# Reading a nanobody's interface with a WGR domain-containing protein

The target, a WGR domain-containing protein: MQLRSDMKAIHQQYTYRPLRWRWAVYHETMYRQGDSYPPKLSTIGTKVCEYQTREEARREVYRLNGWTYREKKV

The starting binder, a 124-residue nanobody: QVQLVESGGGLVQAGDSLTLSCAASGRTSSIATMGWFRQHPGKEREFVASILVMVGITYYADSVKGRFTISRDDVKNMVYLQMNSLKPEDTAVYYCAAANLFTPLEDEEDVDYWGQGTQVTVSS

The two are predicted to dock like this:
């Protein structure tokens, strides 16, 4: 039973997002809101660091999540 | 290492239905999102549909909403694309896609694993 809030944490991950001319790494928690709407997700995140390129940020995200990183081909 | 294998493509008439299947094998425990992209001749791949594995939330491109349905069999690690009311404009190579990121997977740059593709041809 979820009384305090209509939000339930369902997933946590590190992710990369553009931030002006750089790329930021965030630690995000995804919440499901309430009972059933079509399920609606909310995200709360904290910035961890920034990089000049998407690929640098992606590499760090994969390291922090424990995923195997493979560089994308040009 | 994850392998994705599509099946179910073929030649059909406008108005027909077709079901595509994608089998995932290997180290699938980190896969948070699976979906389908398609590539029309001479064009870039475009998003079709995706499903967030843990929660079953689905996303669709506007061009296929109401006609296509994505679903998943958790036990078999299978993802399906039911395509109804097919149009000649749906003619494309369809690719299964998977990502570690928990995301709607609308951007192909977030895809970690691709299948080999299966041709769907819809004649008028």
């Amino acid at each position: 039973m979820q009384l305090r809030s209509d939000m339930k944490a369902i997933h946590q991950q590190y992710t990369y997002r553009p931030l002006r001319w750089r790329w930021a790494v965030y630690h995000e928690t995804m919440y499901r809101q309430g009972d059933s709407y079509p399920p609606k997700l909310s995200t709360i995140g904290t910035k961890v660091c920034e990089y000049q390129t998407r690929e640098e940020a992606r590499r760090e995200v994969y390291r922090l999540n424990g995923w195997t990183y493979r560089e994308k081909k040009v | 290492q994850v392998q994705l294998v599509e099946s179910g493509g073929g030649l059909v008439q406008a108005g027909d239905s077709l079901t595509l299947s994608c089998a995932a094998s290997g180290r699938t425990s980190s896969i948070a999102t699976m979906g389908w992209f398609r590539q029309h001749p001479g064009k870039e791949r475009e998003f079709v549909a995706s499903i967030l594995v843990m929660v079953g939330i689905t996303y669709y491109a506007d061009s296929v909403k109401g006609r296509f349905t994505i679903s998943r069999d958790d036990v078999k690690n299978m993802v399906y694309l039911q395509m109804n009311s097919l149009k000649p404009e749906d003619t494309a190579v369809y690719y299964c896609a998977a990502a570690n990121l928990f995301t709607p997977l609308e951007d192909e740059e977030d895809v970690d694993y691709w299948g080999q593709g299966t041709q769907v041809t819809v004649s008028s």

The site spans target strands (including His11, Tyr16, Met30 and Leu41), helical residues (Arg54, Arg58, Tyr62) and loops (Pro39, Trp67, Arg70, Lys72). The binder meets it through CDR2 and CDR3. Numbering is sequential along each chain, and residues are the binder's unless marked as the target's. All structures and binding effects here are computed, not measured.

## Step 1

Would Ser30 to Tyr with Ile57 to Phe change predicted binding?

Result: Yes, it is much weaker. Tyr30 in CDR1 gains a backbone partner in target Gly66 and packs against Trp67. However, Phe57 in CDR2 and the unchanged Phe102 both lose target Leu41, suggesting the added ring fits poorly.

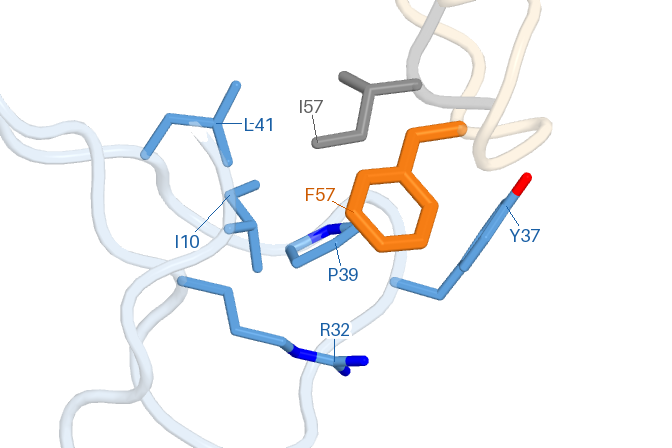
Ile57 to Phe near target Pro39 and Leu41, with the old side chain gray, the new orange and target residues blue. Dashes in these pictures mark polar contacts in a single prediction; only those that persist from model to model count as bonds in the text.

## Step 2

Do Ser30 to Arg and Phe102 to Val help or harm predicted binding?

Result: Neither, really. Arg30 reaches target Gly66 and Trp67, while Val102 in CDR3 keeps target His11 and Met30 but loses Leu41. Gains may offset losses.

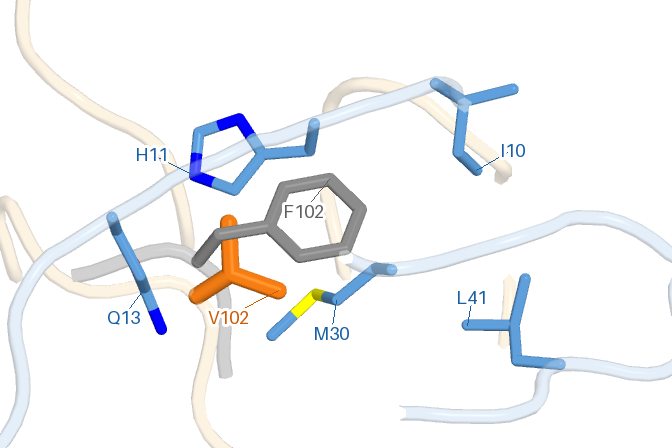
Phe102 to Val near target His11, Met30 and Leu41.

## Step 3

How does Met54 to Leu with Asn100 to Tyr stack up against the running best?

Result: Ahead in predicted binding, so both carry forward. Leu54 in CDR2 lets go of target His11. Tyr100 in CDR3 packs against target Tyr62 as well as Trp67, and Asp112's backbone gains a hydrogen bond to target Arg70. An aromatic ring plausibly suits these aromatic neighbours.

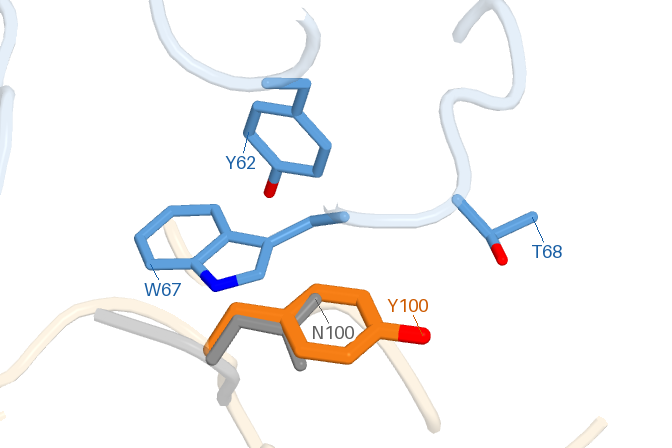
Asn100 to Tyr near target Tyr62 and Trp67.

## Step 4

Does Phe102 to Leu with Asp110 to Glu outperform the running best?

Result: No, it is predicted to underperform. Leu102 loses target Ile10 and Leu41. Glu110 keeps the charge but loses aspartate's hydrogen bond to target Tyr16 and salt bridge with Arg54, so length seems to matter.

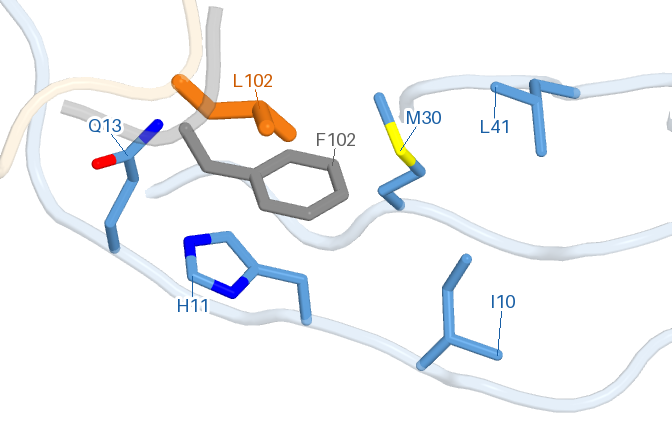
Phe102 to Leu near target Ile10, Met30 and Leu41.

## Step 5

Would Val55 to Ser with Tyr113 to Ala alter predicted binding?

Result: Yes, it is far weaker. Ser55 only grazes target Ile10, where valine packed. Ala113 abandons target Arg70, as does Asp112's backbone. Both smaller side chains probably leave useful surface uncovered.

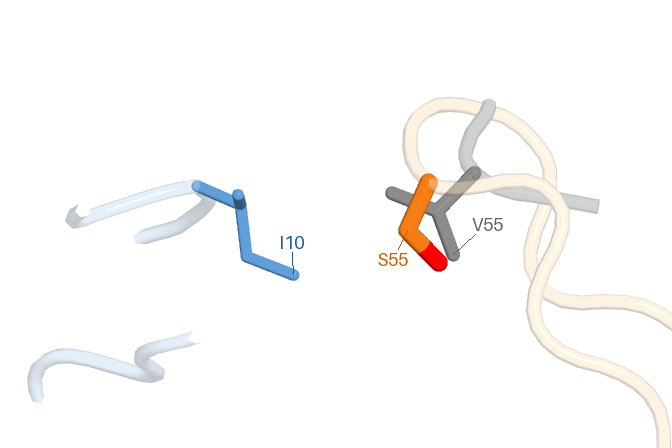
Val55 to Ser near target Ile10.

## Step 6

Do Ser30 to Asn and Tyr59 to Ile help or harm?

Result: They harm predicted binding. Asn30 rests more firmly on target Trp67, while Ile59 in CDR2 loses a faint touch on target Leu41. These small shifts hardly explain the decline.

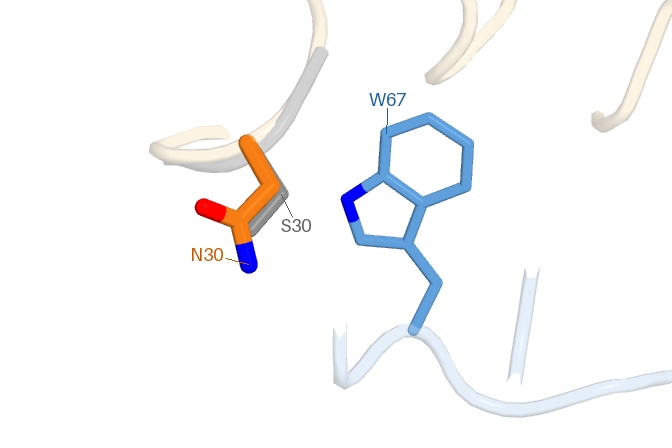
Ser30 to Asn near target Trp67.

## Step 7

How does Thr103 to Gln with Glu109 to Leu compare with the running best?

Result: It is predicted to be ahead, and both replacements stay. In CDR3, Gln103 brushes target Thr15 and Arg17, which threonine missed. Position 109 trades packing on target Arg54 for a backbone hydrogen bond to it. Neither replacement can be credited alone.

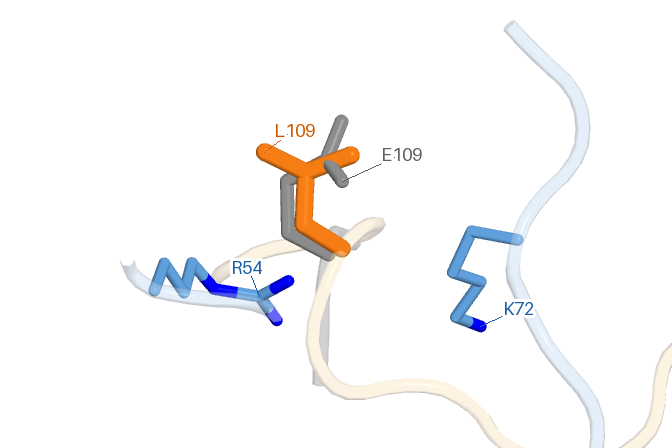
Glu109 to Leu near target Arg54 and Lys72.

## Step 8

Is it correct that Phe102 to Tyr with Tyr113 to Phe beats the running best?

Result: No, predicted binding falls. Tyr102 loses target Ile10 and Leu41, perhaps because its hydroxyl suits that greasy patch poorly. Phe113, lacking a hydroxyl, leaves target Arg70, and Asp112's bond there disappears.

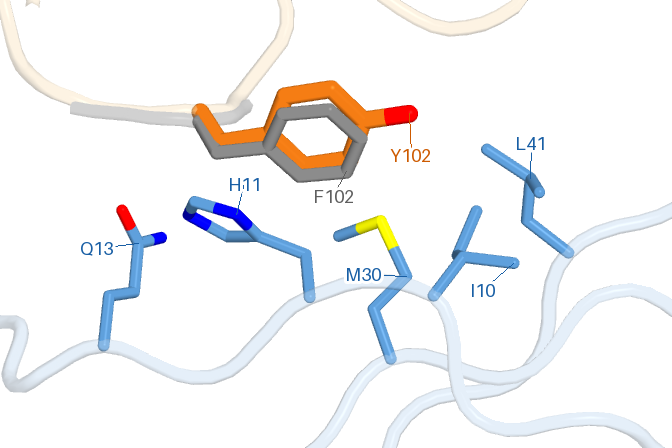
Phe102 to Tyr near target Ile10, His11 and Leu41.

## Step 9

Would Ile57 to Leu with Leu109 to Asp make a difference?

Result: Essentially none is predicted. Leu57 covers target Pro39 and Leu41 as isoleucine did. Asp109 keeps the backbone bond to target Arg54 and adds one to Lys72, but forms no salt bridge.

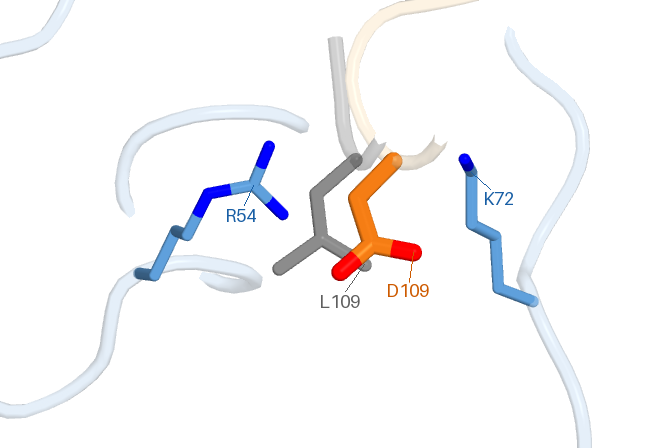
Leu109 to Asp near target Arg54 and Lys72.

## Step 10

Are Tyr100 to Leu and Leu101 to Ile a help or a hindrance?

Result: A hindrance to predicted binding. Ile101 preserves packing on target Thr15, Tyr16 and Trp67. Leu100 loses target Tyr62, and Asp112 loses target Arg70, making the missing ring the likelier cause.

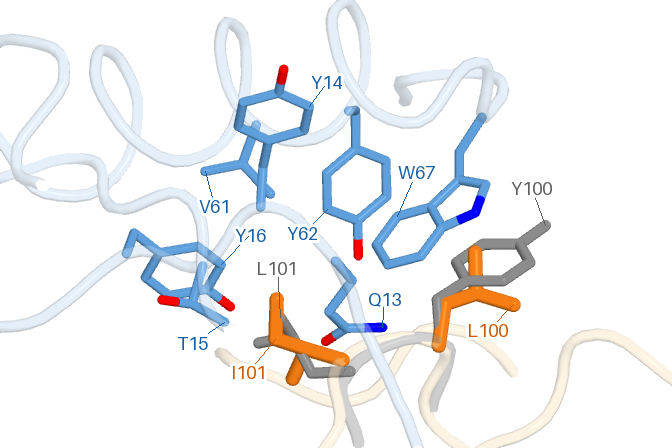
Tyr100 to Leu and Leu101 to Ile near target Tyr16, Tyr62 and Trp67.

## Step 11

Where does Leu101 to Tyr with Phe102 to Asn stand against the running best?

Result: Far behind in predicted binding. The binder shifts, and Tyr101 leaves target Thr15 and Tyr16 for Tyr62 and Thr68, keeping Trp67. Polar Asn102 retains only target His11, losing the hydrophobic contacts and backbone bond that probably anchored the loop.

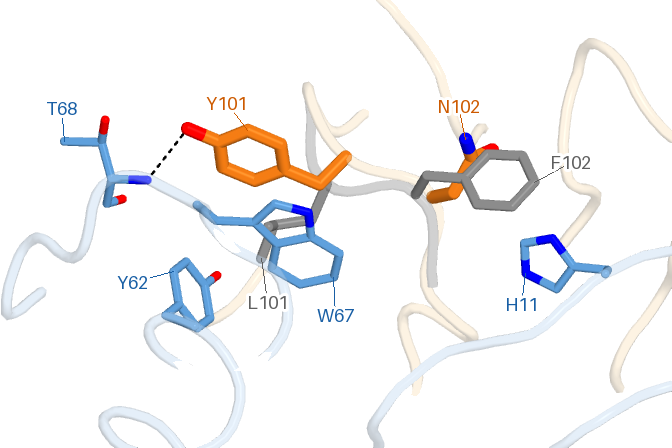
Leu101 to Tyr and Phe102 to Asn near target His11, Tyr62 and Trp67, with the old binder overlaid on the new pose.

## Step 12

Does Leu101 to Tyr with Leu109 to His outdo the running best?

Result: No, it is predicted to fall far short. Tyr101 loses target Thr15, and the backbone at 109 switches from target Arg54 to Lys72. Phe102 and Asp112 also shed contacts. Tyrosine may be too bulky at 101.

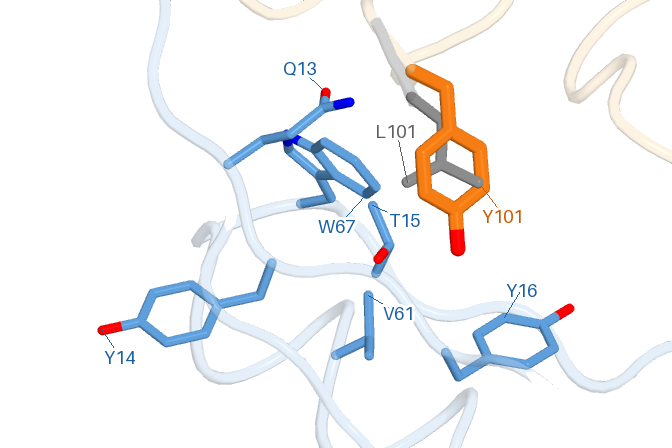
Leu101 to Tyr near target Thr15, Tyr16 and Trp67.

## Step 13

Would Leu52 to Tyr with Leu109 to Gly change predicted binding?

Result: Yes, it weakens. Tyr52 in CDR2 packs on target Leu41, which leucine only skimmed, but Gly109 loses the backbone bond to target Arg54. Glycine's flexibility may loosen the loop.

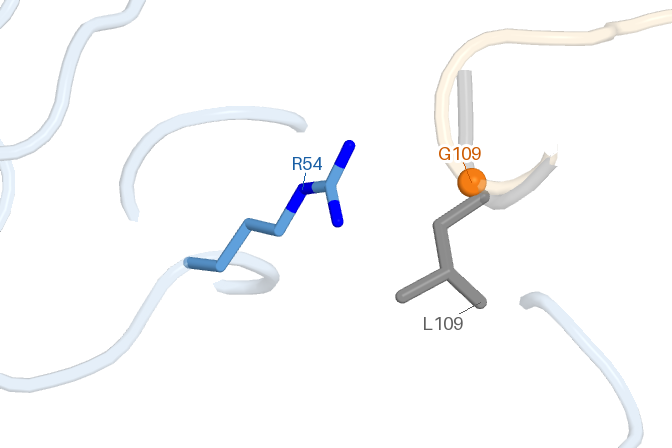
Leu109 to Gly near target Arg54.

## Step 14

Do Tyr100 to Asn and Asp112 to Arg help or harm?

Result: They greatly harm predicted binding. The binder shifts, and Asn100 loses target Tyr62 while bonding to Gln13 through its backbone. Arg112 forfeits aspartate's salt bridge with target Arg58 and its bonds to Tyr62 and Arg70. Charge repulsion probably contributes.

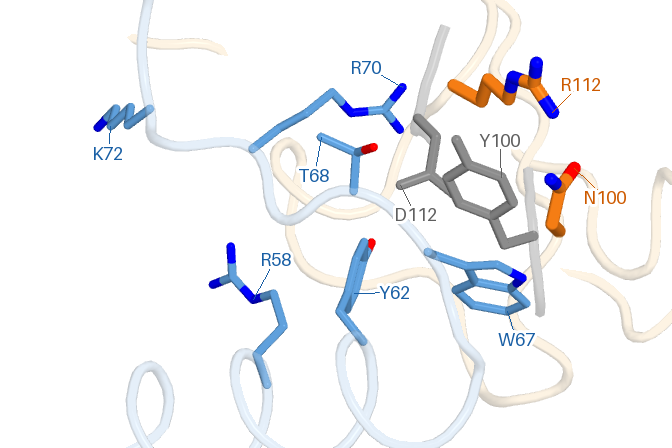
Tyr100 to Asn and Asp112 to Arg near target Arg58, Tyr62 and Arg70.

## Step 15

How does Thr33 to Ala with Glu108 to Leu stack up?

Result: Roughly level in predicted binding. Position 33 in CDR1 makes no lasting contact either way, and 108 in CDR3 merely grazes target Lys72. Both appear peripheral.

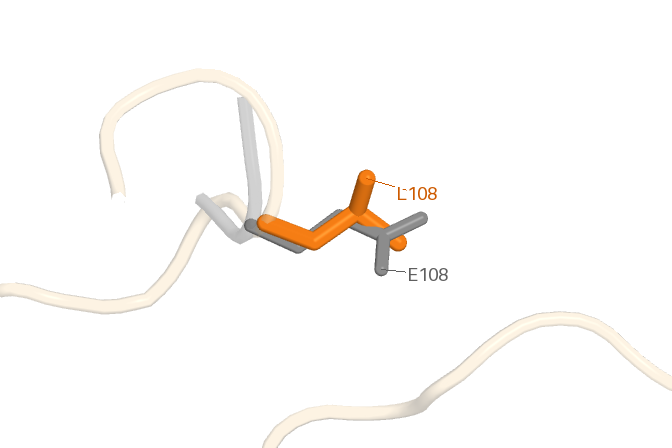
Glu108 to Leu, with no target residue near enough to draw.

## Step 16

Does Leu109 to Asp with Tyr113 to Gln surpass the running best?

Result: No, predicted binding drops sharply. Asp109 loses the backbone bond to target Arg54, and Gln113 swaps packing on target Arg70 for a hydrogen bond. Since Asp109 was tolerated in step 9, suspicion falls on losing tyrosine.

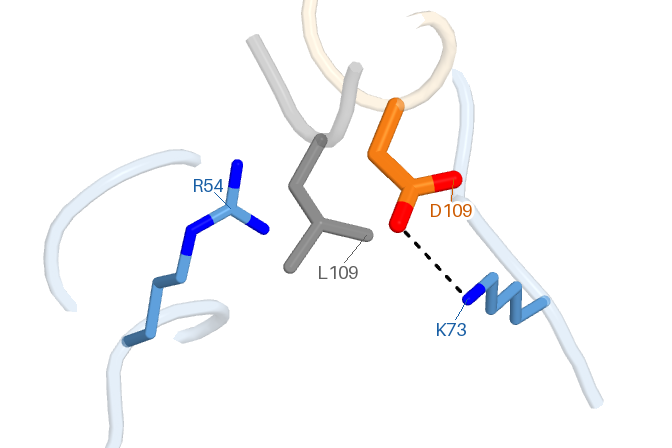
Leu109 to Asp near target Arg54 and Lys73.

## Step 17

Would Ser30 to Ile with Asp110 to Trp affect predicted binding?

Result: Yes, it is much weaker. Ile30 drifts from target Trp67. Trp110 packs on target Tyr16 but loses the hydrogen bond there and the Arg54 salt bridge. Bulk seems a poor substitute for that carboxylate.

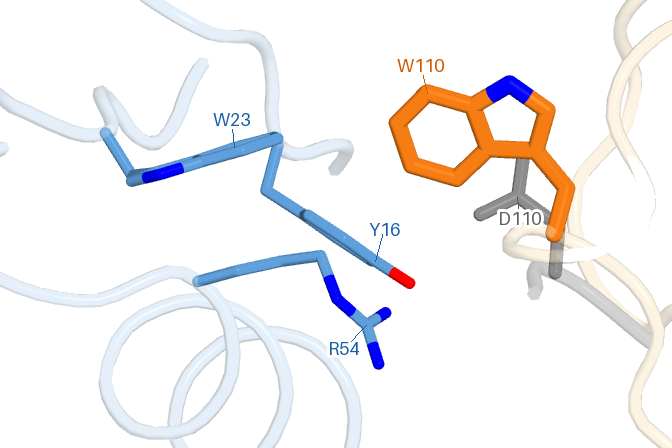
Asp110 to Trp near target Tyr16, Trp23 and Arg54.

## Step 18

Do Val53 to Leu and Ile57 to Leu help or harm?

Result: They help predicted binding, and both are kept. Position 53 still makes no lasting contact, and Leu57 retains target Pro39 and Leu41. Leu54 now packs on target Ile10, so CDR2 may settle differently, though the contacts explain little.

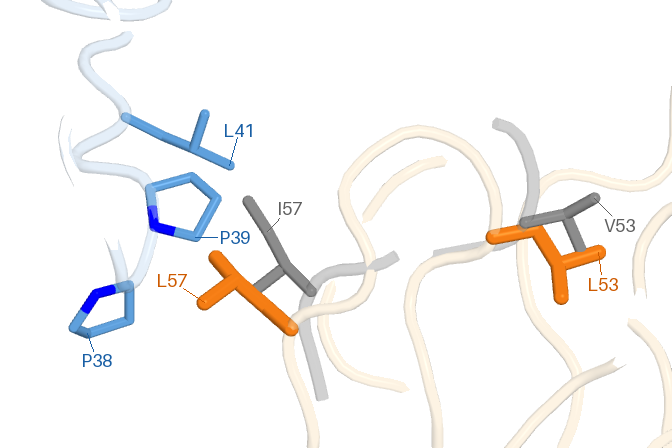
Val53 to Leu and Ile57 to Leu near target Pro38, Pro39 and Leu41.

## What this target wants

The overall best combines steps 3, 7 and 18: QVQLVESGGGLVQAGDSLTLSCAASGRTSSIATMGWFRQHPGKEREFVASILLLVGLTYYADSVKGRFTISRDDVKNMVYLQMNSLKPEDTAVYYCAAAYLFQPLEDELDVDYWGQGTQVTVSS

It is predicted to bind far better than the start, with a confidently modelled interface.

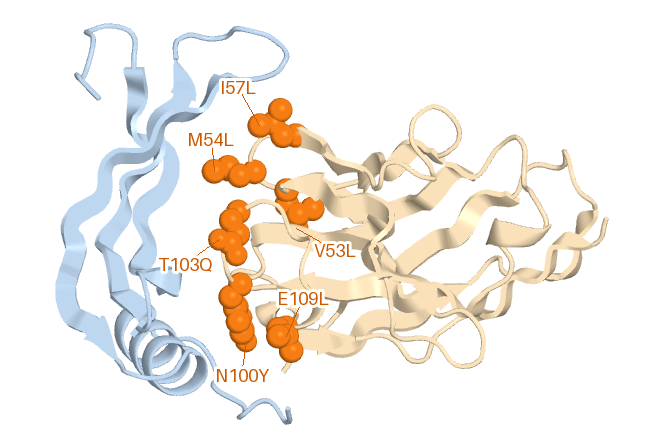
The final complex, with the target pale blue, the binder pale orange and changed side chains as orange spheres.

The predictions favor a hydrophobic CDR3 core: Tyr100 against target Tyr62 and Trp67, Leu101 against target Thr15, Tyr16 and Trp67, and Phe102 against target His11, Met30 and Leu41. They favor short acids at 110 and 112, paired with target Arg54 and Arg58, and tyrosine at 113 against target Arg70. Position 109 appears to contribute through its backbone. In CDR2, aliphatic residues at 54, 55 and 57 cover target Ile10, Pro39 and Leu41.

They disfavor rings at 57 and 101, polar groups at 102, glycine at 109, and replacing Tyr100, Asp110, Asp112 or Tyr113. Because replacements came in pairs, each single-position preference remains an inference.